# Minibinder variants against a bacterial acetyltransferase

The target is 2,3,4,5-tetrahydropyridine-2,6-dicarboxylate N-acetyltransferase from Clostridium botulinum.

Target sequence: MSYNLTDPYEIARYIKEAKKSTPIKAYIEGDLSNCDFTNIEKFNSGDLYILFGESEEILVIIEKNKDKIKNCRIEQDRRKSAIPLLDMLKINARIEPGATIRDKVIIGENAVIMMGAVVNIGAEIGEGTMVDMNAVVGARGKLGKNVHLGAGAVVAGVLEPPSSDPCTIEDNVLIGANAVILEGVKIGKGSVVAAGSIVTTDVPENVVVAGAPAKIIKEVDVKTKDKTKLLDDLRK

Starting binder: SDSPFSDADRAWFEQVAQMYIDNGAKSSMEFLIANYIAVFDGDPDFEEALEELLAKLEAIGFFKN

Folding the sequences together gives this model.
């Protein structure tokens, strides 16, 4: 099935049509030489079998051949899950252990997805953007280039109705730790959201917002940008 | 500028900074500092807290390999 990642109606169709899956790995020591492994990926040497497939297919084999099995170990990580995780092997970005990224997420070059971050279906992570530890990018959330989504911060997701606009975080936005960006909010280019803020309405470009609900408290100025350059010296 | 950096803001800043120290999260630390500068620059209490943090980071070699 081919899906347009930028079309919200295609994302909705993908979710509706997704088949629920309970994939397992089974390590079996025993005689399974007379079994049918159609729809099961099998690796076998002697009495050792490693099986990958749907739990219902593999468990039937195990039960039917119970008397011929000496040892069995099953590994599992999901049950009746409709949406797979993103295949990360060829992504040109840094993804730390424990990040959970759904299929149909676009990750830009040199992005960084930190430990425990969650990125839901249809989200877009721009080039050079960092999704920090335990931060959440909800469904269809769009982060531009060189954005920092602070640790524990949340960009709310939008799936239904498909006509609803997702959150949009424009380029060079800095979102502080534990901030929350509500559904449909647009954060304008270069703006700063203070840590712990709850942003309920759109934010213009190049401003600093703070509070719950967040309000504009000042404009981003040259002095602020100059002080962030001090951090480069600390790295050398 | 006139930024009201409260005792609660200071406690939170220090708590998050310590979490990043404990996890070796260098880029996260940089963005924490940048975010607080953008919000509280000019507040003497923040400037003191920032100076203390930077000295601590230097002393432990946080950004060095």
């Amino acid at each position: 099935m081919s899906y347009n990642l930028t079309d919200p109606y295609e994302i909705a169709r993908y979710i509706k049509e997704a088949k629920k899956s309970t994939p397992i790995k089974a390590y079996i020591e025993g005689d399974l030489s007379n079994c049918d492994f159609t729809n099961i990926e099998k690796f076998n040497s002697g009495d050792l079998y490693i099986l990958f497939g749907e739990s219902e297919e593999i468990l039937v084999i195990i039960e039917k051949n119970k008397d011929k099995i000496k040892n069995c170990r099953i590994e599992q990580d999901r049950r009746k899950s409709a949406i797979p995780l993103l295949d990360m092997l060829k992504i040109n970005a840094r993804i730390e252990p424990g990040a959970t990224i759904r299929d149909k997420v676009i990750i830009g070059e040199n992005a960084v997805i930190m430990m425990g971050a969650v990125v839901n279906i249809g989200a877009e992570i721009g080039e050079g953007t960092m999704v920090d530890m335990n931060a959440v990018v909800g469904a269809r959330g769009k982060l531009g280039k060189n954005v920092h989504l602070g640790a524990g911060a949340v960009v709310a997701g939008v799936l239904e109705p498909p006509s609803s606009d997702p959150c949009t975080i424009e380029d060079n936005v800095l979102i502080g730790a534990n901030a929350v960006i509500l559904e449909g909010v647009k954060i304008g280019k270069g703006s700063v959201v203070a840590a712990g803020s709850i942003v309920t309405t759109d934010v213009p470009e190049n401003v600093v917002v703070a509070g719950a609900p967040a309000k504009i408290i000042k404009e981003v100025d040259v002095k602020t940008k100059d002080k962030t350059k001090l951090l480069d010296d600390l790295r050398k | 500028s006139d930024s009201p950096f409260s005792d609660a803001d200071r406690a939170w800043f220090e708590q998050v900074a310590q979490m990043y120290i404990d996890n070796g999260a260098k880029s996260s630390m940089e963005f924490l500092i940048a975010n607080y500068i953008a919000v509280f620059d000019g507040d003497p209490d923040f400037e003191e807290a920032l100076e203390e943090l930077l000295a601590k980071l230097e002393a432990i070699g946080f950004f060095k390999n």

Every structure and binding effect described here is a computational prediction, not a measurement.

## 1. Phe31Ser

Binder Phe31, in helix 2, rests against the target's Met130, His148 and Leu174. What would you expect from Phe31Ser?

Expect weaker binding than the start. No reliable pose emerges, but a small polar side chain may suit this largely nonpolar patch poorly.

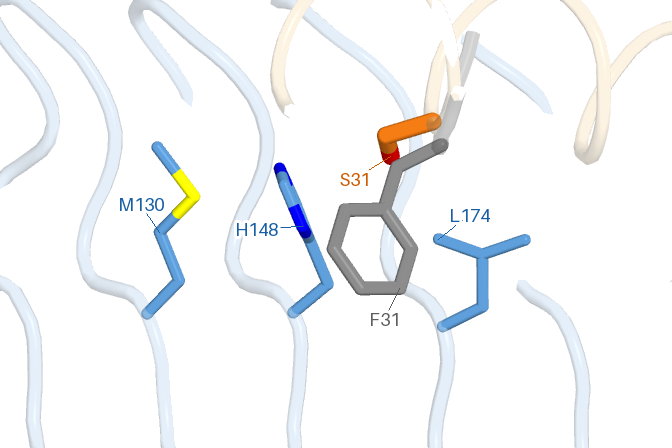
Phe31Ser beside Met130, His148 and Leu174, with the old side chain gray, the new one orange and target residues blue. The close-ups each come from a single predicted structure, whose polar contacts are dashed; the description keeps to bonds found in a majority of the models.

## 2. Phe31Tyr

True or false: Phe31Tyr, adding a hydroxyl to the ring on that same patch, costs some binding.

True, binding is predicted to fall, and the pose is uncertain. Serine and tyrosine both carry a hydroxyl, which may be costly to bury here.

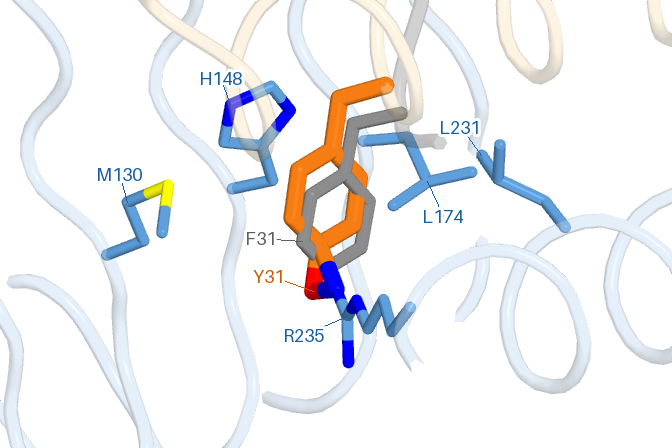
Phe31Tyr near target Met130, His148 and Leu174.

## 3. Phe63Gln

Binder loop residue Phe63 lies against target Leu234 and Arg235. True or false: Phe63Gln makes a weaker binder.

Probably true, by the prediction. There is no dependable pose, though polar glutamine may cover the leucine less well.

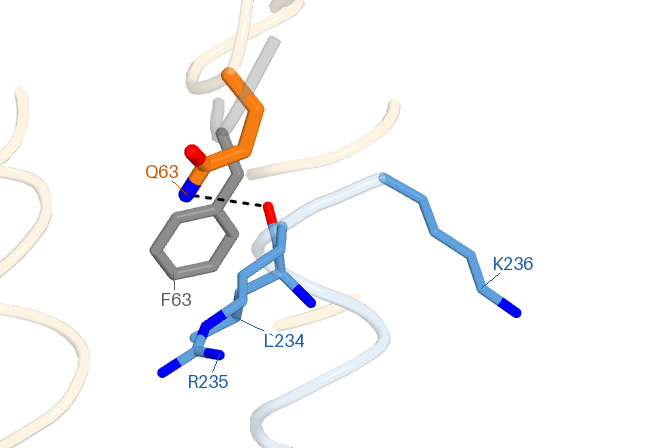
Phe63Gln beside target Leu234, Arg235 and Lys236.

## 4. Met19Leu

Met19, in binder helix 1, only grazes target Ala151. Does Met19Leu weaken or strengthen the association?

It is predicted to weaken it. With so little original contact and no trustworthy new pose, the cause is unclear.

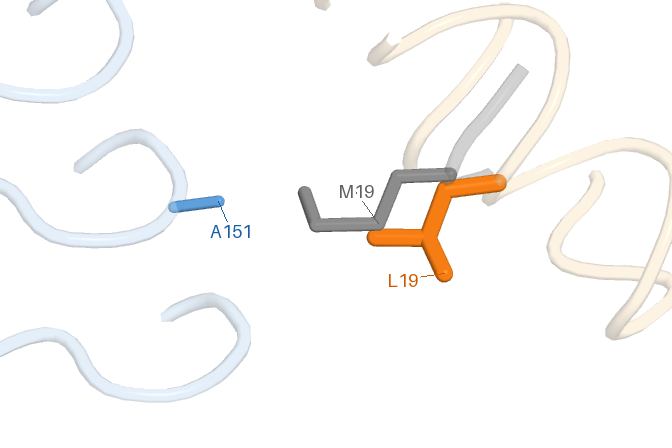
Met19Leu beside target Ala151.

## 5. Met19Trp + Ser27Val + Phe63Ser

Binder Met19 and Ser27 (helix 2) brush target Ala151 and Met130 respectively, while Phe63 covers target Leu234 and Arg235. What would you expect from mutating all three?

Expect weaker binding, so the start remains the current lead. The pose is unresolved; losing the Phe63 ring may contribute, but no mutation can be singled out.

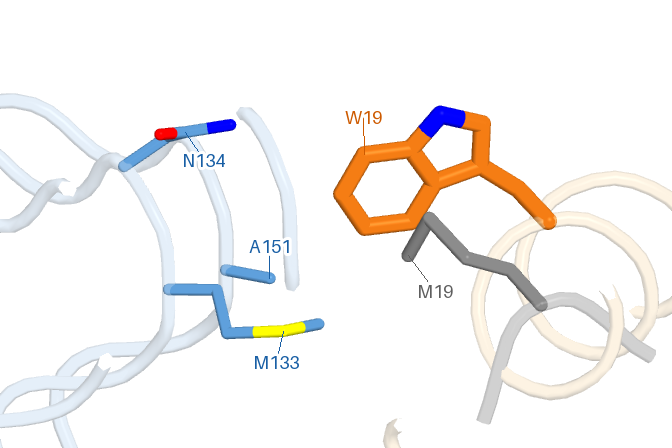
Met19Trp near target Met133, Asn134 and Ala151.

## 6. Trp12Met + Ser28Ala + Phe31Ala

In binder helix 1, Trp12 touches target Asn178. In helix 2, Ser28 hydrogen-bonds to target Asp132, and Phe31 covers target Met130, His148 and Leu174. True or false: shrinking all three costs binding.

False; predicted binding improves, and this variant becomes the current lead. Met12 skims target Ala177, Asn178 and Ala195, Ala28 meets target Met130, and Ala31 touches target His148. Binder Tyr20 gains contact with target Asp132, while binder Asn35 and Glu47 lose contacts. Less bulk may let the helices settle differently, though the credit cannot be divided.

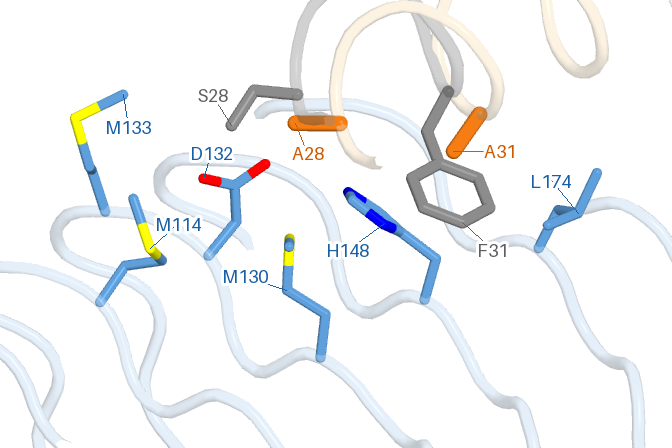
Phe31Ala + Ser28Ala near target Met130, Asp132, His148 and Leu174.

## 7. Glu30Gly + Asn35Ser + Leu57Val

In binder helix 2, Glu30 touches target Leu231 and forms a salt bridge with Arg235, while Asn35 hydrogen-bonds to the backbone of target Val193. Leu57, in helix 3, has no consistent contact. True or false: this variant is a weaker binder.

True, it is predicted to be far weaker, with no reliable pose. Glycine removes the charge and may loosen the helix, and serine may be too short to reach the target's backbone.

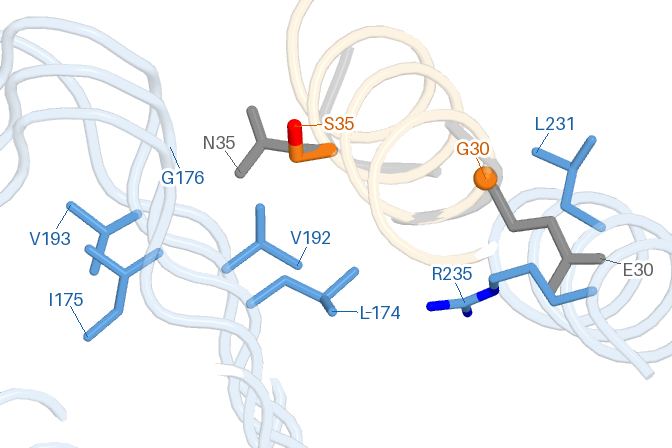
Asn35Ser + Glu30Gly near target Leu174, Val193, Leu231 and Arg235.

## 8. Ala28His + Ala34Glu + Asn35Tyr

Along binder helix 2, Ala28 touches target Met130, Ala34 grazes target Leu174 and Lys227, and Asn35 bonds to target Val193. Does this variant weaken or strengthen the association?

It greatly weakens the modelled association and leaves the pose uncertain. Three larger side chains may crowd a closely fitting helix face.

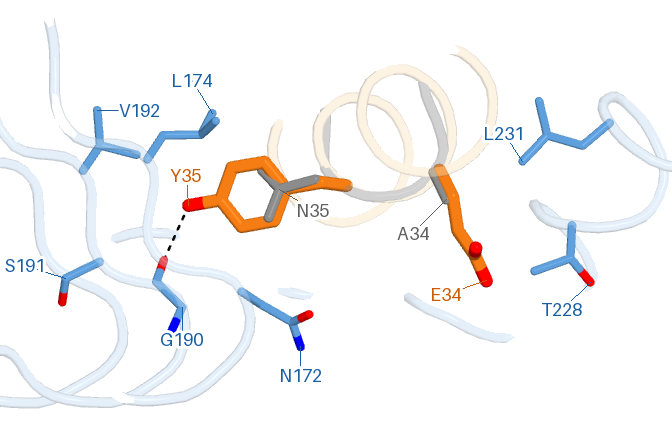
Asn35Tyr + Ala34Glu near target Leu174, Val192 and Leu231, with the old binder overlaid on the new pose.

## 9. Ala28Ser

Binder Ala28 sits against target Met130. What would you expect from Ala28Ser alone?

Expect stronger binding. Serine's hydroxyl again hydrogen-bonds to target Asp132, the likely reason, and binder Asn35 and Glu47 regain contact with target Leu174 and Lys227 respectively. This becomes the current lead, differing from the start by Trp12Met + Phe31Ala.

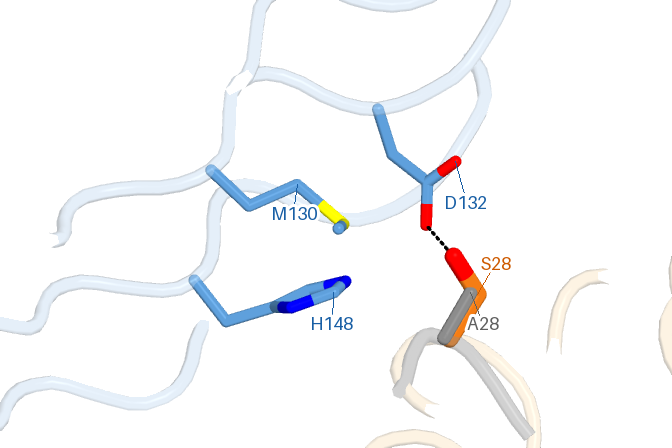
Ala28Ser beside target Met130, Asp132 and His148.

## 10. Lys64Val

Lys64, in the binder's tail, lightly touches target Leu234 and Lys236. True or false: Lys64Val costs binding.

False; predicted binding stays about the same, and the current lead keeps lysine. Valine makes the same glancing contacts, suggesting that this side chain contributes little.

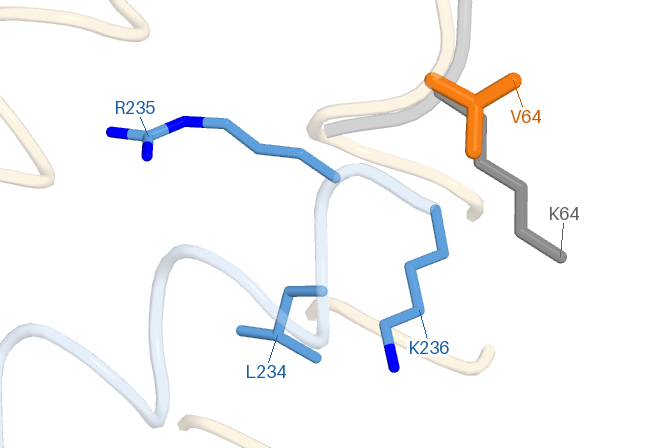
Lys64Val beside target Leu234, Arg235 and Lys236.

## 11. Ser3Tyr

Ser3, in the binder's opening loop, has no lasting contact with the target. True or false: Ser3Tyr makes a weaker binder.

False, it is predicted to bind more strongly and becomes the current lead. Tyrosine reaches target Ala210, Gly211 and Ile217. Its broad ring probably extends the interface over nonpolar surface that serine leaves uncovered.

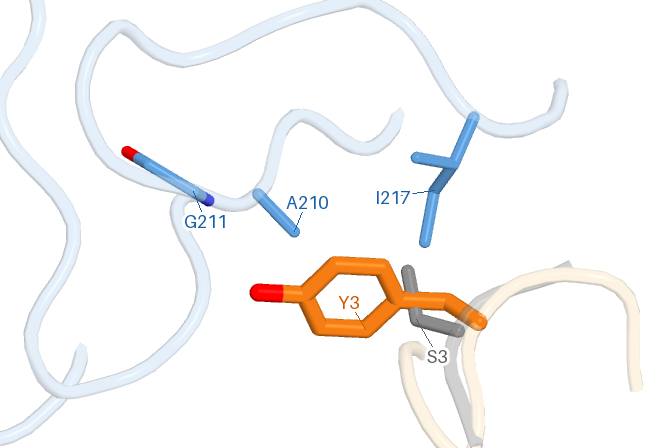
Ser3Tyr beside target Ala210, Gly211 and Ile217.

## 12. Glu30Ile + Asn35Arg + Lys64Asp

Binder Glu30 pairs with target Arg235, and Lys64 skims the target's last residues. Binder Asn35 now touches target Leu174 and bonds to the backbone of Val193 and Ala195. Does this variant weaken or strengthen the association?

It weakens it sharply in the prediction, and no dependable pose results. Losing the salt bridge and forcing a long arginine into asparagine's place are both plausible causes.

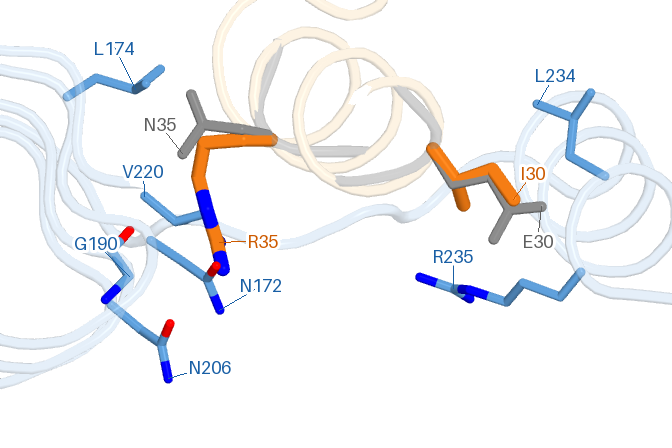
Asn35Arg + Glu30Ile near target Leu174, Leu234 and Arg235, with the old binder overlaid on the new pose.

## 13. Ser28Ala

Binder Ser28 hydrogen-bonds to target Asp132. What would you expect from Ser28Ala with Tyr3 in place?

Expect weaker binding, so serine stays. Alanine only brushes target Met130, Asp132 and His148. This mirrors variant 9 and supports the inference that the hydroxyl's bond to the carboxylate matters.

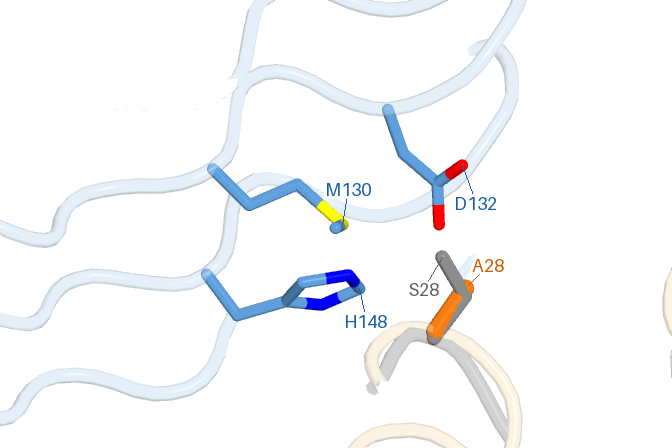
Ser28Ala beside target Met130, Asp132 and His148.

## 14. Ser28Ala + Ala34Leu + Asn35Glu

Binder Ser28 bonds to target Asp132, Ala34 grazes target Leu174, and Asn35 bonds to target Val193 and Ala195. True or false: mutating them together costs binding.

False; computed binding is roughly unchanged, and the current lead stands. Ala28 loses the hydrogen bond, but Leu34 reaches target Thr228 and Leu231, while Glu35 touches target Gly176 and keeps the Ala195 backbone bond. Together, these two mutations appear to offset the loss of serine.

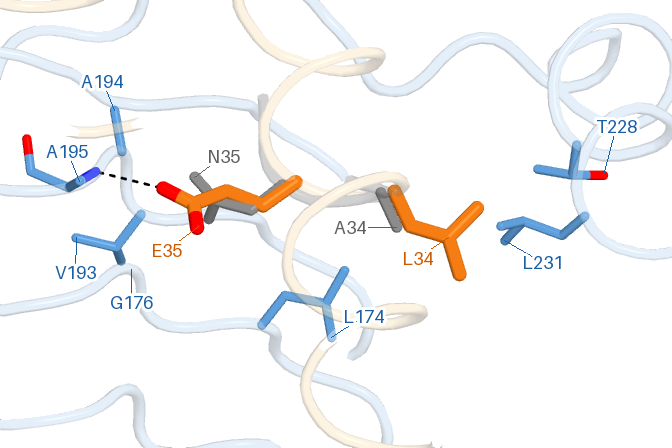
Asn35Glu + Ala34Leu near target Gly176, Ala195, Thr228 and Leu231.

## 15. Ser27Glu

Binder Ser27 makes faint contact with target Met130 and His148. True or false: Ser27Glu makes a weaker binder.

False; predicted binding barely shifts, and the mutation is not kept. Glutamate leans on target Met130, but binder Met19, Ile33 and Asn35 lose contacts, perhaps cancelling any gain.

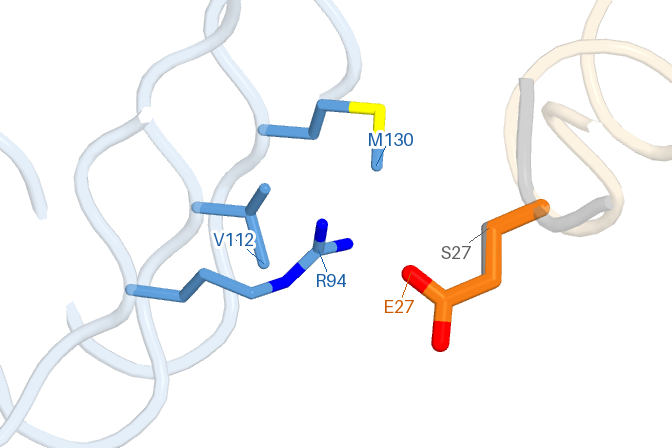
Ser27Glu near target Arg94, Val112 and Met130.

## What the predictions favor

The best design is variant 11, carrying Ser3Tyr + Trp12Met + Phe31Ala. It is predicted to bind far better than the start, with moderate confidence in the modelled interface.

Final binder: SDYPFSDADRAMFEQVAQMYIDNGAKSSMEALIANYIAVFDGDPDFEEALEELLAKLEAIGFFKN

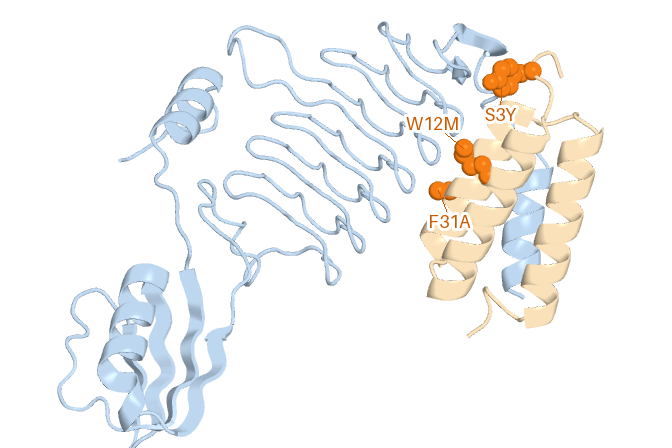
The final complex, with the target pale blue, the binder pale orange and side chains that differ from the start as orange spheres.

Single mutations give the clearest guidance: the predictions favor serine at binder position 28, bonding to target Asp132, and tyrosine at 3, covering target Ala210, Gly211 and Ile217. The smaller nonpolar residues Met12 and Ala31 are favored as a pair.

Binder helix 2 carries much of the interface. The models suggest keeping an acid at 30 for target Arg235 and a side chain at 35 that can hydrogen-bond to the target's backbone, although neither position is varied alone. They also favor methionine at 19 and, probably, phenylalanine at 63. Positions 27 and 64 tolerate glutamate and valine respectively.

The predictions argue against serine or tyrosine at 31, leucine at 19, and combinations that remove the acid at 30 or put tyrosine or arginine at 35.